Designing a minibinder against a bacterial zinc-binding protein

The target is a bacterial zinc-binding protein: MKKKLISQINNPDAADTITNQHKKFGKTIGVNGCFGSSNIGQMTGFIARKIVSEIPSAFMRCPIGLYPEVEGPSQVMLYDDYQVVIDGCKGKCLGLTCEKAGLSMDLYYTLDDNFSLKKKPGPDFDEQKMNEIADLIIKDIRKMTDA

The starting minibinder is: GFEKPKSLEELAEMSKEDRQAYFHRNYYLQRLEKSAGNPKLAAVYRELVAAAGKLTKEQEREYLKLLDEIEDQ

Folding the sequences together gives this model.
Amino acid sequence: MKKKLISQINNPDAADTITNQHKKFGKTIGVNGCFGSSNIGQMTGFIARKIVSEIPSAFMRCPIGLYPEVEGPSQVMLYDDYQVVIDGCKGKCLGLTCEKAGLSMDLYYTLDDNFSLKKKPGPDFDEQKMNEIADLIIKDIRKMTDA
Amino acid sequence: GFEKPKSLEELAEMSKEDRQAYFHRNYYLQRLEKSAGNPKLAAVYRELVAAAGKLTKEQEREYLKLLDEIEDQ
């Protein structure tokens, strides 16, 4: 999905969001989980939610619109200065979605491969483990942006 | 990937840079494995595996453009 001039975005709420958040924070951080159906897929969404609740310049975006190129919802994501991408299982759907959209991933995580979590039917998951992983990623984000 | 899973404690002791090189390498290794039937894609993923953690954003985006061009063929 290609960036457009902000004036050419066919969704005024998206254009305002890009402009206002970048003006307020200077740099913005997109934090997205695959939010899939499995336990570890669900964990990615709640990890992202915790991160954005603790880091004011971090925002969850709409990655599902990247492949169909939904103007507005997914255009905002293209303007984040950093991309934090969290997949649950070996399918790595969000990483692949970003790759095919031409988005490099500044921080990438797969809960299955990287954190040795087993995929099980959702939606229930280990909330303590979710919090521990989120705290690690928050540290990575703060170190990345502290420079 | 081929590497044994690391515990959360082991991951926390790594630097952010080392974790991200390790995670990006594992990502591109999986892509390389799945591209075995396409030599042009495999060649690019092989380079991404070798350079994981060492690329600038711009360098990585150039690789992503190349992957997209190959897939359109």
């Amino acid at each position: 999905m290609k960036k457009k001039l902000i004036s050419q975005i066919n969704n005024p709420d998206a254009a305002d969001t890009i402009t206002n958040q970048h003006k307020k924070f200077g740099k913005t951080i997109g934090v997205n989980g695959c939010f899939g159906s499995s336990n570890i897929g669900q964990m990615t969404g709640f990890i992202a939610r915790k991160i954005v609740s603790e880091i004011p310049s971090a925002f969850m975006r709409c990655p599902i619109g990247l492949y169909p190129e939904v103007e507005g919802p997914s255009q905002v994501m293209l303007y984040d200065d950093y991309q934090v991408v969290i997949d649950g299982c070996k399918g790595k759907c969000l990483g692949l979605t970003c790759e095919k959209a031409g988005l490099s991933m500044d921080l990438y995580y797969t809960l299955d491969d990287n954190f040795s979590l087993k995929k099980k039917p959702g939606p229930d998951f280990d909330e303590q483990k979710m919090n521990e992983i989120a705290d690690l990623i928050i540290k990575d984000i703060r170190k990345m942006t502290d420079a | 990937g081929f590497e044994k899973p690391k515990s959360l404690e082991e991951l926390a002791e790594m630097s952010k840079e080392d974790r991200q090189a390790y995670f990006h390498r594992n990502y591109y290794l999986q892509r390389l494995e799945k591209s075995a039937g396409n030599p042009k894609l495999a060649a690019v993923y092989r380079e991404l595996v070798a350079a994981a953690g060492k690329l600038t954003k711009e360098q990585e985006r150039e690789y992503l453009k190349l992957l997209d061009e190959i897939e359109d063929q």

All structures, gains, losses and ties described here are computed, not measured.

Is the mutant with binder edits P5E+N26Q+Y45V a stronger binder than the starting design? Prediction: no, far weaker, with no reliable placement on the target. Binder P5 and N26 only graze the target, whereas Y45 packs against and hydrogen-bonds to target E99. Valine lacks both the reach and the hydroxyl, making Y45V the likeliest cause.

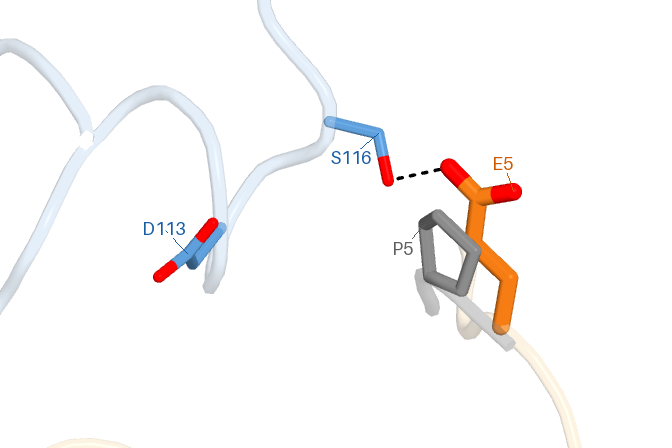
P5E near target D113 and S116, with the old side chain gray, the new one orange and target residues blue. Throughout, dashed lines are the polar contacts of just the one model drawn; the discussion ignores those that don't recur across predictions.

Should Y45M+E60R+L67Y go forward? Prediction: no, it seems to undermine binding severely, and the pose becomes uncertain. Methionine cannot replace the hydroxyl that binder Y45 offers target E99. The charge reversal at binder position 60, beside target S104, may add to the damage.

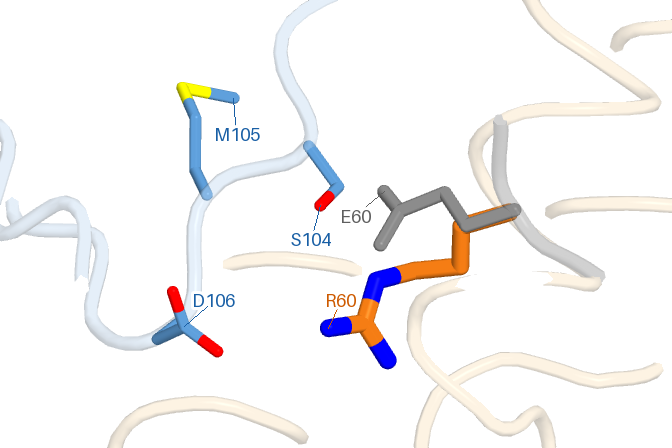
E60R, overlaid on the earlier pose, near target S104, M105 and D106.

What is the effect of L64A+L67F? Prediction: unfavourable, as binding suffers. Binder L64, in helix 4, rests against target E99, G102 and L103, and alanine gives up that packing. Binder F67 only brushes target E99, as the leucine does, so its bulk apparently offers no compensation.

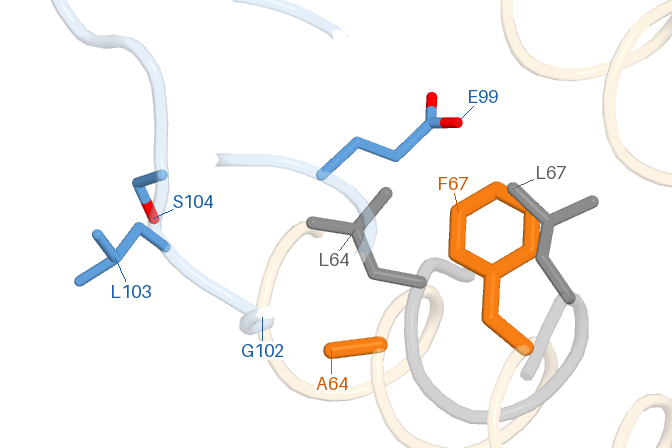
L64A+L67F near target E99, G102, L103 and S104.

Does L11A+K57S+L67F raise, lower or preserve binding? Prediction: it lowers it sharply, leaving no dependable pose. Binder L11 covers target F115, while binder K57 forms a salt bridge with target D106 and a hydrogen bond to the D81 backbone. Shortening both probably loosens separate parts of the interface at once.

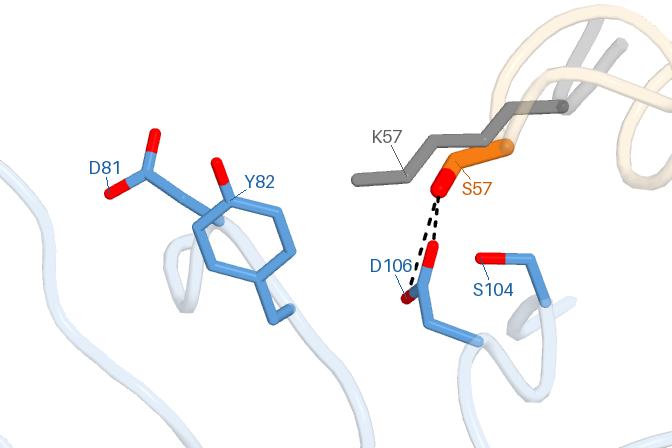
K57S near target D81, Y82, S104 and D106.

Which way does affinity move with R19V+F23T+Y28N? Prediction: steeply downward, and the complex is poorly defined. In helix 2, binder R19 lies against target L136 and pairs with D140, while binder F23 meets target Y108, Y109 and N114. Valine and threonine supply neither charge nor ring, and their branching suits helices poorly, so several causes are plausible.

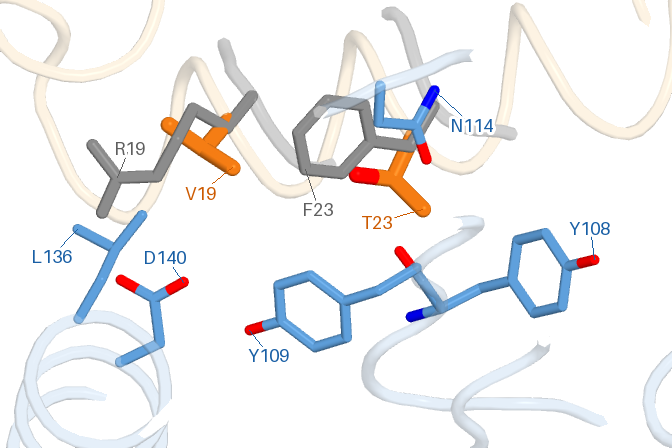
R19V+F23T, overlaid on the earlier pose, near target Y108, Y109, N114, L136 and D140.

What is expected of K6A+F23M+L64G? Prediction: binding is likely much impaired, with no settled pose. Methionine keeps binder position 23 hydrophobic but removes the ring beside the target tyrosines. Glycine strips away the side chain facing target G102 and L103 and may also destabilize binder helix 4.

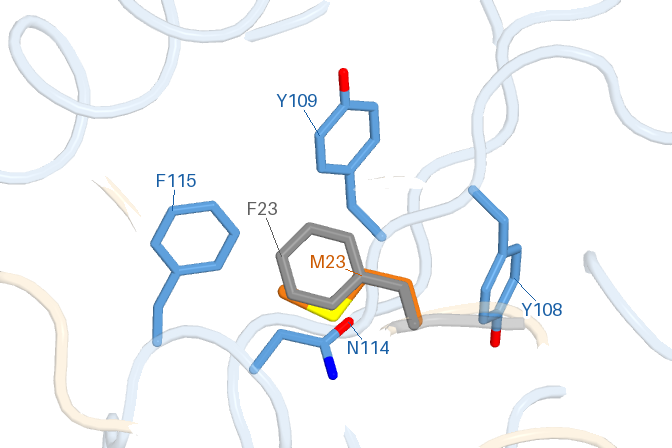
F23M, overlaid on the earlier pose, near target Y108, Y109, N114 and F115.

Is L8K+F23V+L64T a stronger binder than the starting design? Prediction: no, much weaker, so the starting design remains the current lead. No trustworthy pose emerges. Lysine puts a charge where binder L8 meets target F115 and E132, and binder positions 23 and 64 both shrink, suggesting a broad loss of hydrophobic packing.

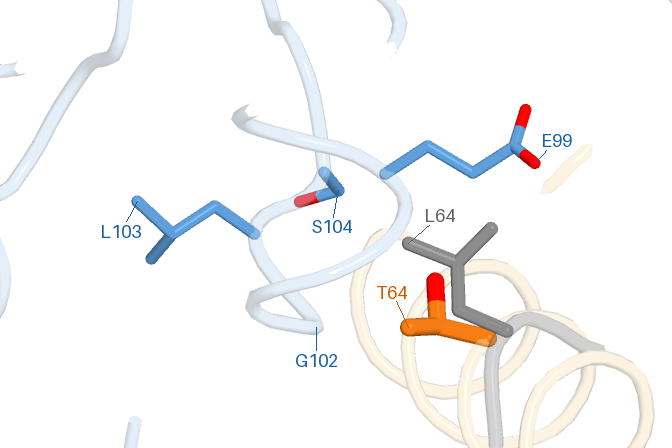
L64T, overlaid on the earlier pose, near target E99, G102, L103 and S104.

Should S7T+L64Y+D72Q go forward? Prediction: yes, it seems to boost binding, and it becomes the current lead. Binder Y64 keeps the leucine's contacts with target E99, G102 and L103 and extends to S104. Nearby, binder E60 gains a hydrogen bond to the target M105 backbone, though binder R31 loses its salt bridge to target E99. Neither T7 nor Q72 steadily touches the target, so the broad tyrosine ring is the likeliest contributor.

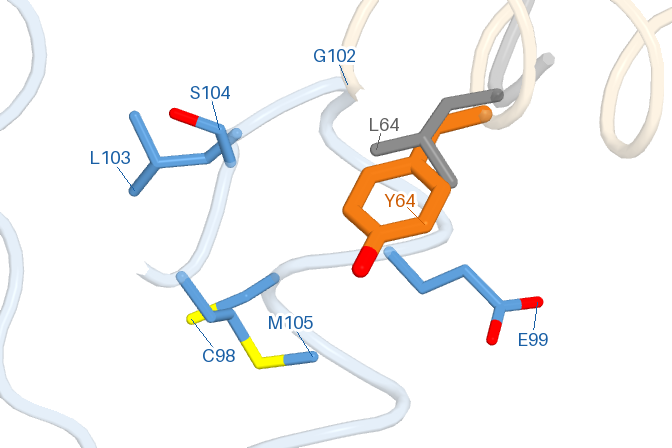
L64Y near target E99, G102, L103, S104 and M105.

What is the effect of H24V+Y27W+E60N on the current lead? Prediction: very unfavourable, with no clear binding mode. Binder H24 and E60 both hydrogen-bond to the target M105 backbone, and binder Y27 bonds to target E99 and the G95 and L96 backbone. Valine has no polar group, asparagine may fall short, and tryptophan may be too bulky.

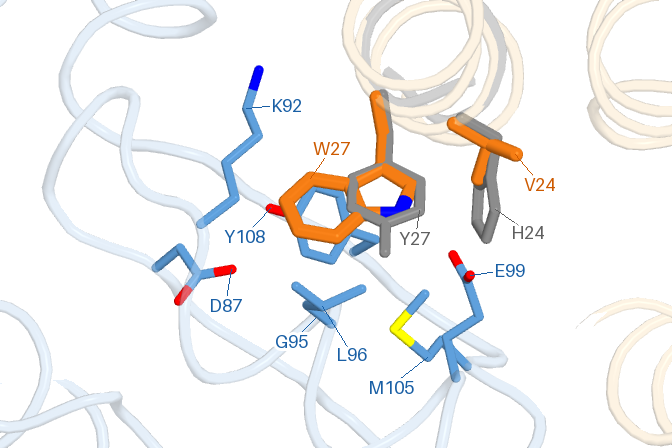
H24V+Y27W, overlaid on the earlier pose, near target K92, G95, E99, M105 and Y108.

Does N26T+E60Q raise, lower or preserve binding? Prediction: it raises it, and both edits are kept. Binder N26 only skims target N114, whereas T26 packs against target D113. Binder Q60 retains the glutamate's contacts with target S104 and the M105 backbone, and shedding a negative charge near target D106 may help. Either edit could be responsible.

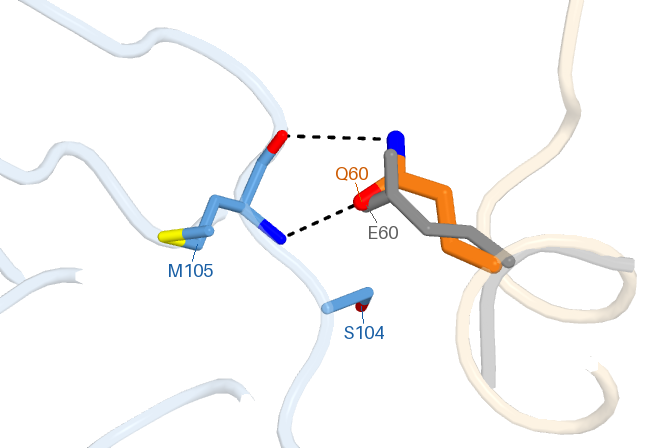
E60Q near target S104 and M105.

Which way does affinity move with F23N+H24F+Y27L? Prediction: it stays about level, and the current lead is unchanged. Binder N23 trades some packing for hydrogen bonds to target N114 and the Y108 backbone. Binder F24 lies against target M105 and Y108, while binder L27 still touches target K92 and Y108 but loses the tyrosine's hydrogen bonds. Binder Y22 also engages target D113 and N114, so gains and losses may cancel.

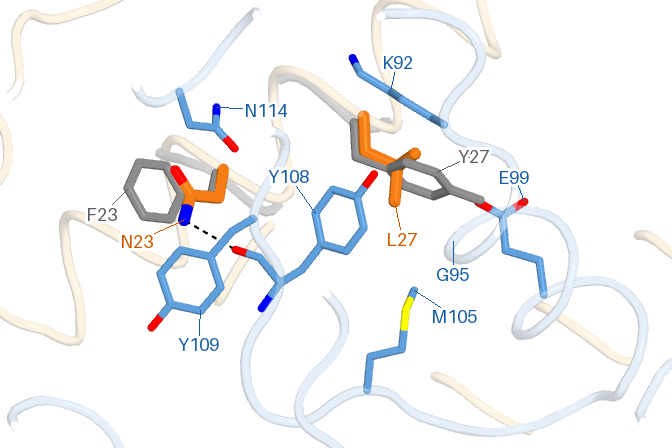
F23N+Y27L near target K92, G95, E99, Y108, Y109 and N114.

What is expected of L11M+K16A+H24F? Prediction: binding is likely much improved, and this mutant becomes the current lead. Binder M11 adds target N114 to the existing F115 contact. The preceding binder loop also engages, with P5 against target D113 and the K6 backbone hydrogen-bonded to target N114 and F115. Binder F24 gives up the histidine's backbone hydrogen bond but packs against target M105 and Y108, which should suit a nonpolar ring. Binder A16 largely withdraws from target D140 and K143, perhaps easing repulsion between the lysines. No edit can be credited alone.

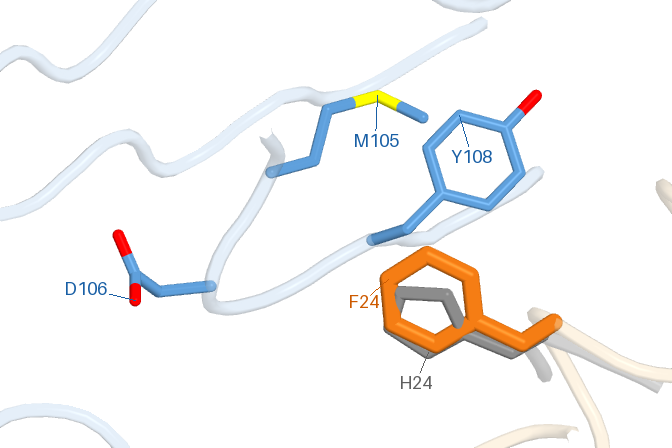
H24F near target M105, D106 and Y108.

Is L8G+L67Y+Q72L a stronger binder than the current lead? Prediction: no, far weaker. Glycine loses the packing of binder L8 against target F115, K129 and E132, and the contacts of binder P5 and K6 disappear too. Binder Y67 gains a hydrogen bond to target K100, apparently too little to compensate.

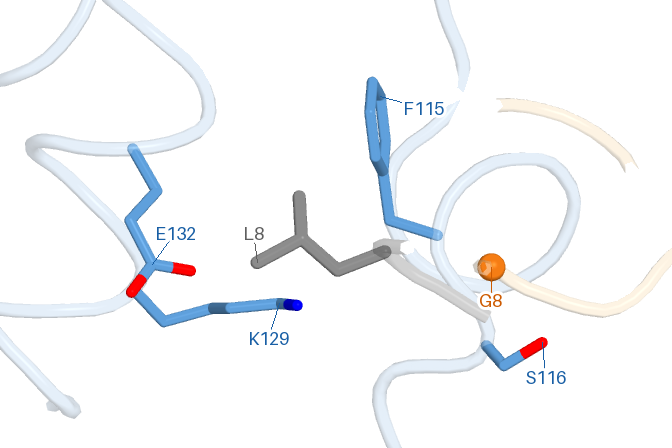
L8G near target F115, S116, K129 and E132.

Should P5H+L8I+F24Y go forward? Prediction: no, it seems to undermine binding. Binder H5 and Y24 add hydrogen bonds to the target backbone at D113 and M105, while binder I8 keeps target F115 and K129 but loses E132. Poorer fit or the cost of burying polar groups may matter, though the contacts do not settle it.

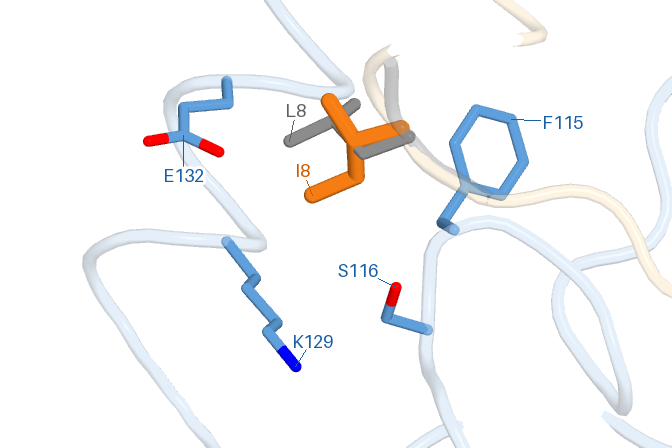
L8I near target F115, S116, K129 and E132.

What is the effect of R31D+K57E+Q72D? Prediction: unfavourable, as binding suffers greatly. Binder E57 turns a salt bridge with target D106 into a meeting of like charges, and binder D31 sits near acidic target E99. These repulsions seem to outweigh new salt bridges from binder D31 and D72 to target K92 and K2, respectively.

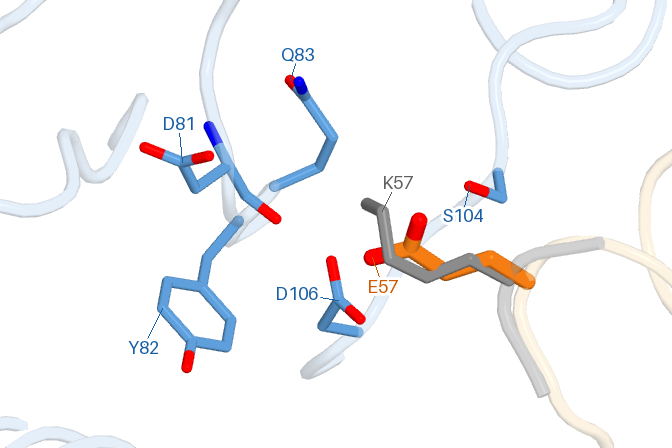
K57E near target D81, Q83, S104 and D106.

Does R19E+F24Y+R61F raise, lower or preserve binding? Prediction: it lowers it greatly, and the binder cannot be placed reliably. Glutamate at binder position 19 would probably repel target D140, the arginine's partner. Phenylalanine also cannot make the hydrogen bond from binder R61 to target S104.

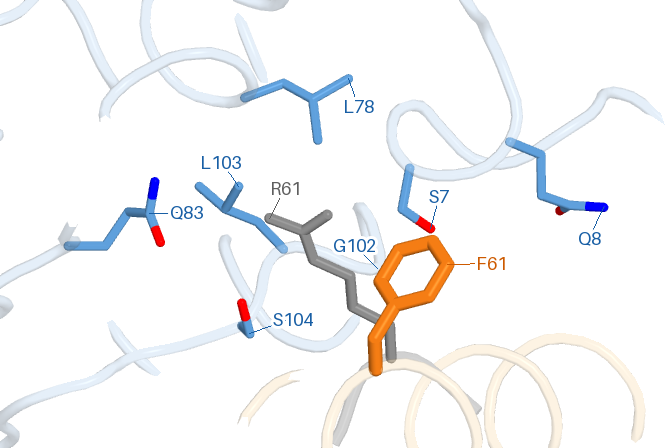
R61F, overlaid on the earlier pose, near target Q8, Q83, L103 and S104.

Which way does affinity move with T7D+Y28F+Y45N? Prediction: far downward. Binder N45 loses the tyrosine's packing and hydrogen bond with target E99, and binder F28 no longer grazes that glutamate. The contacts of binder P5 and K6, next to the new D7, also vanish, so either region could explain the drop.

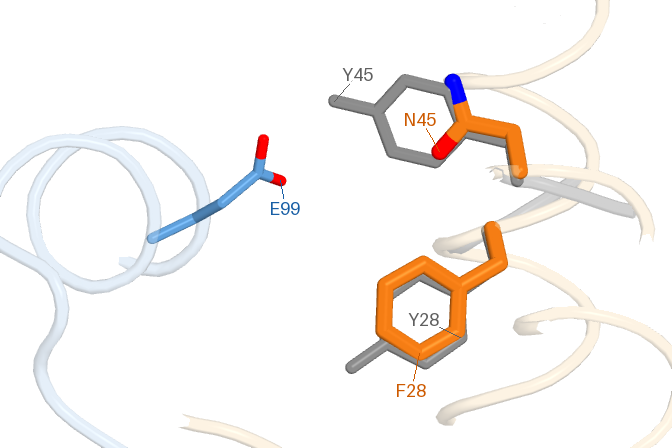
Y28F+Y45N near target E99.

What is expected of Y27E+D68A? Prediction: binding is likely much impaired. Binder E27 gains a salt bridge with target K92 but loses the tyrosine's contacts with target G95, L96, E99 and Y108, and approaches acidic D113. Binder A68 releases target L5, and the binder's P5 and K6 contacts go as well. The new charge pair seems a poor exchange for this packing.

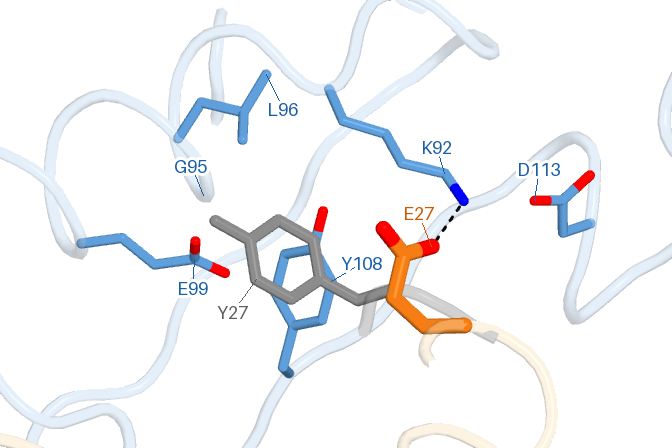
Y27E near target K92, G95, L96, E99, Y108 and D113.

Is P5N+D68E+Q73Y a stronger binder than the current lead? Prediction: no, much weaker. Binder E68 still meets target L5, and binder position 73 stays off the interface. Binder N5, however, loses target D113, and the backbone hydrogen bonds of binder K6 are lost. Proline's rigidity may be what holds this loop in a useful shape.

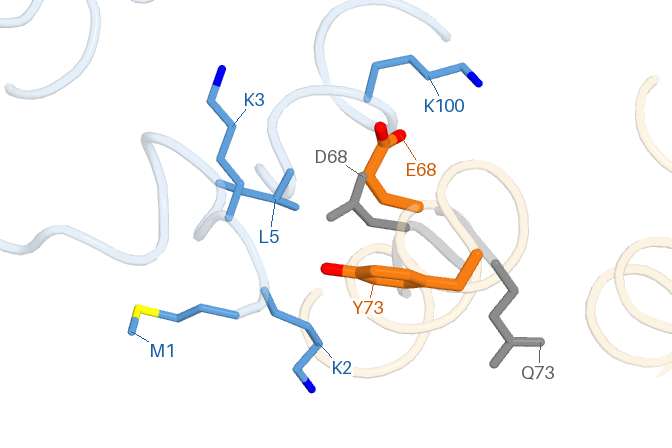
D68E+Q73Y near target M1, K2, K3, L5 and K100.

The best design overall, predicted to bind far better than the start, carries S7T+L11M+K16A+H24F+N26T+E60Q+L64Y+D72Q: GFEKPKTLEEMAEMSAEDRQAYFFRTYYLQRLEKSAGNPKLAAVYRELVAAAGKLTKEQQREYYKLLDEIEQQ

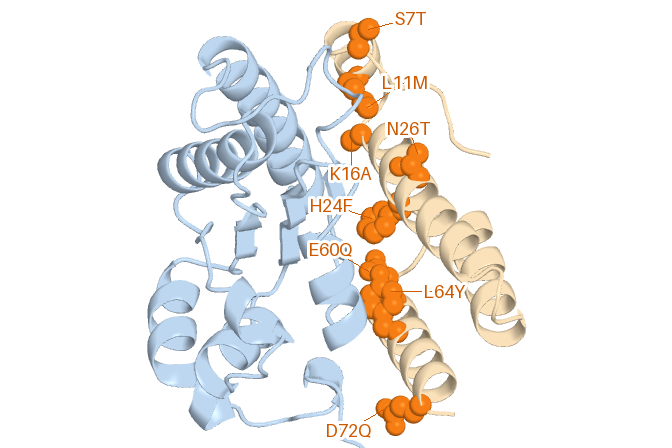
The final complex, with the target pale blue, the binder pale orange and side chains that differ from the start as orange spheres.

The predictions favor a binder that covers target F115 with sizeable hydrophobic side chains, L8 and M11, beside a P5 loop whose backbone bonds to the target. In helix 2, they favor binder F23, F24 and Y27 around target Y108, although N23 and L27 are tolerated together alongside F24. Target E99 is best served by hydrogen bonds from binder Y27 and Y45, and the target surface at G102 and L103 by a large side chain such as binder Y64.

Around this packing, the predictions favor positive binder R19 and K57 opposite target D140 and D106, and polar binder Q60 and R61 along target S104 and M105. They argue against shrinking binder positions 8, 45 or 64, placing acids at 19, 27, 31 or 57, or trading close packing for an extra polar contact. Because every mutant combines edits, each of these preferences remains an inference.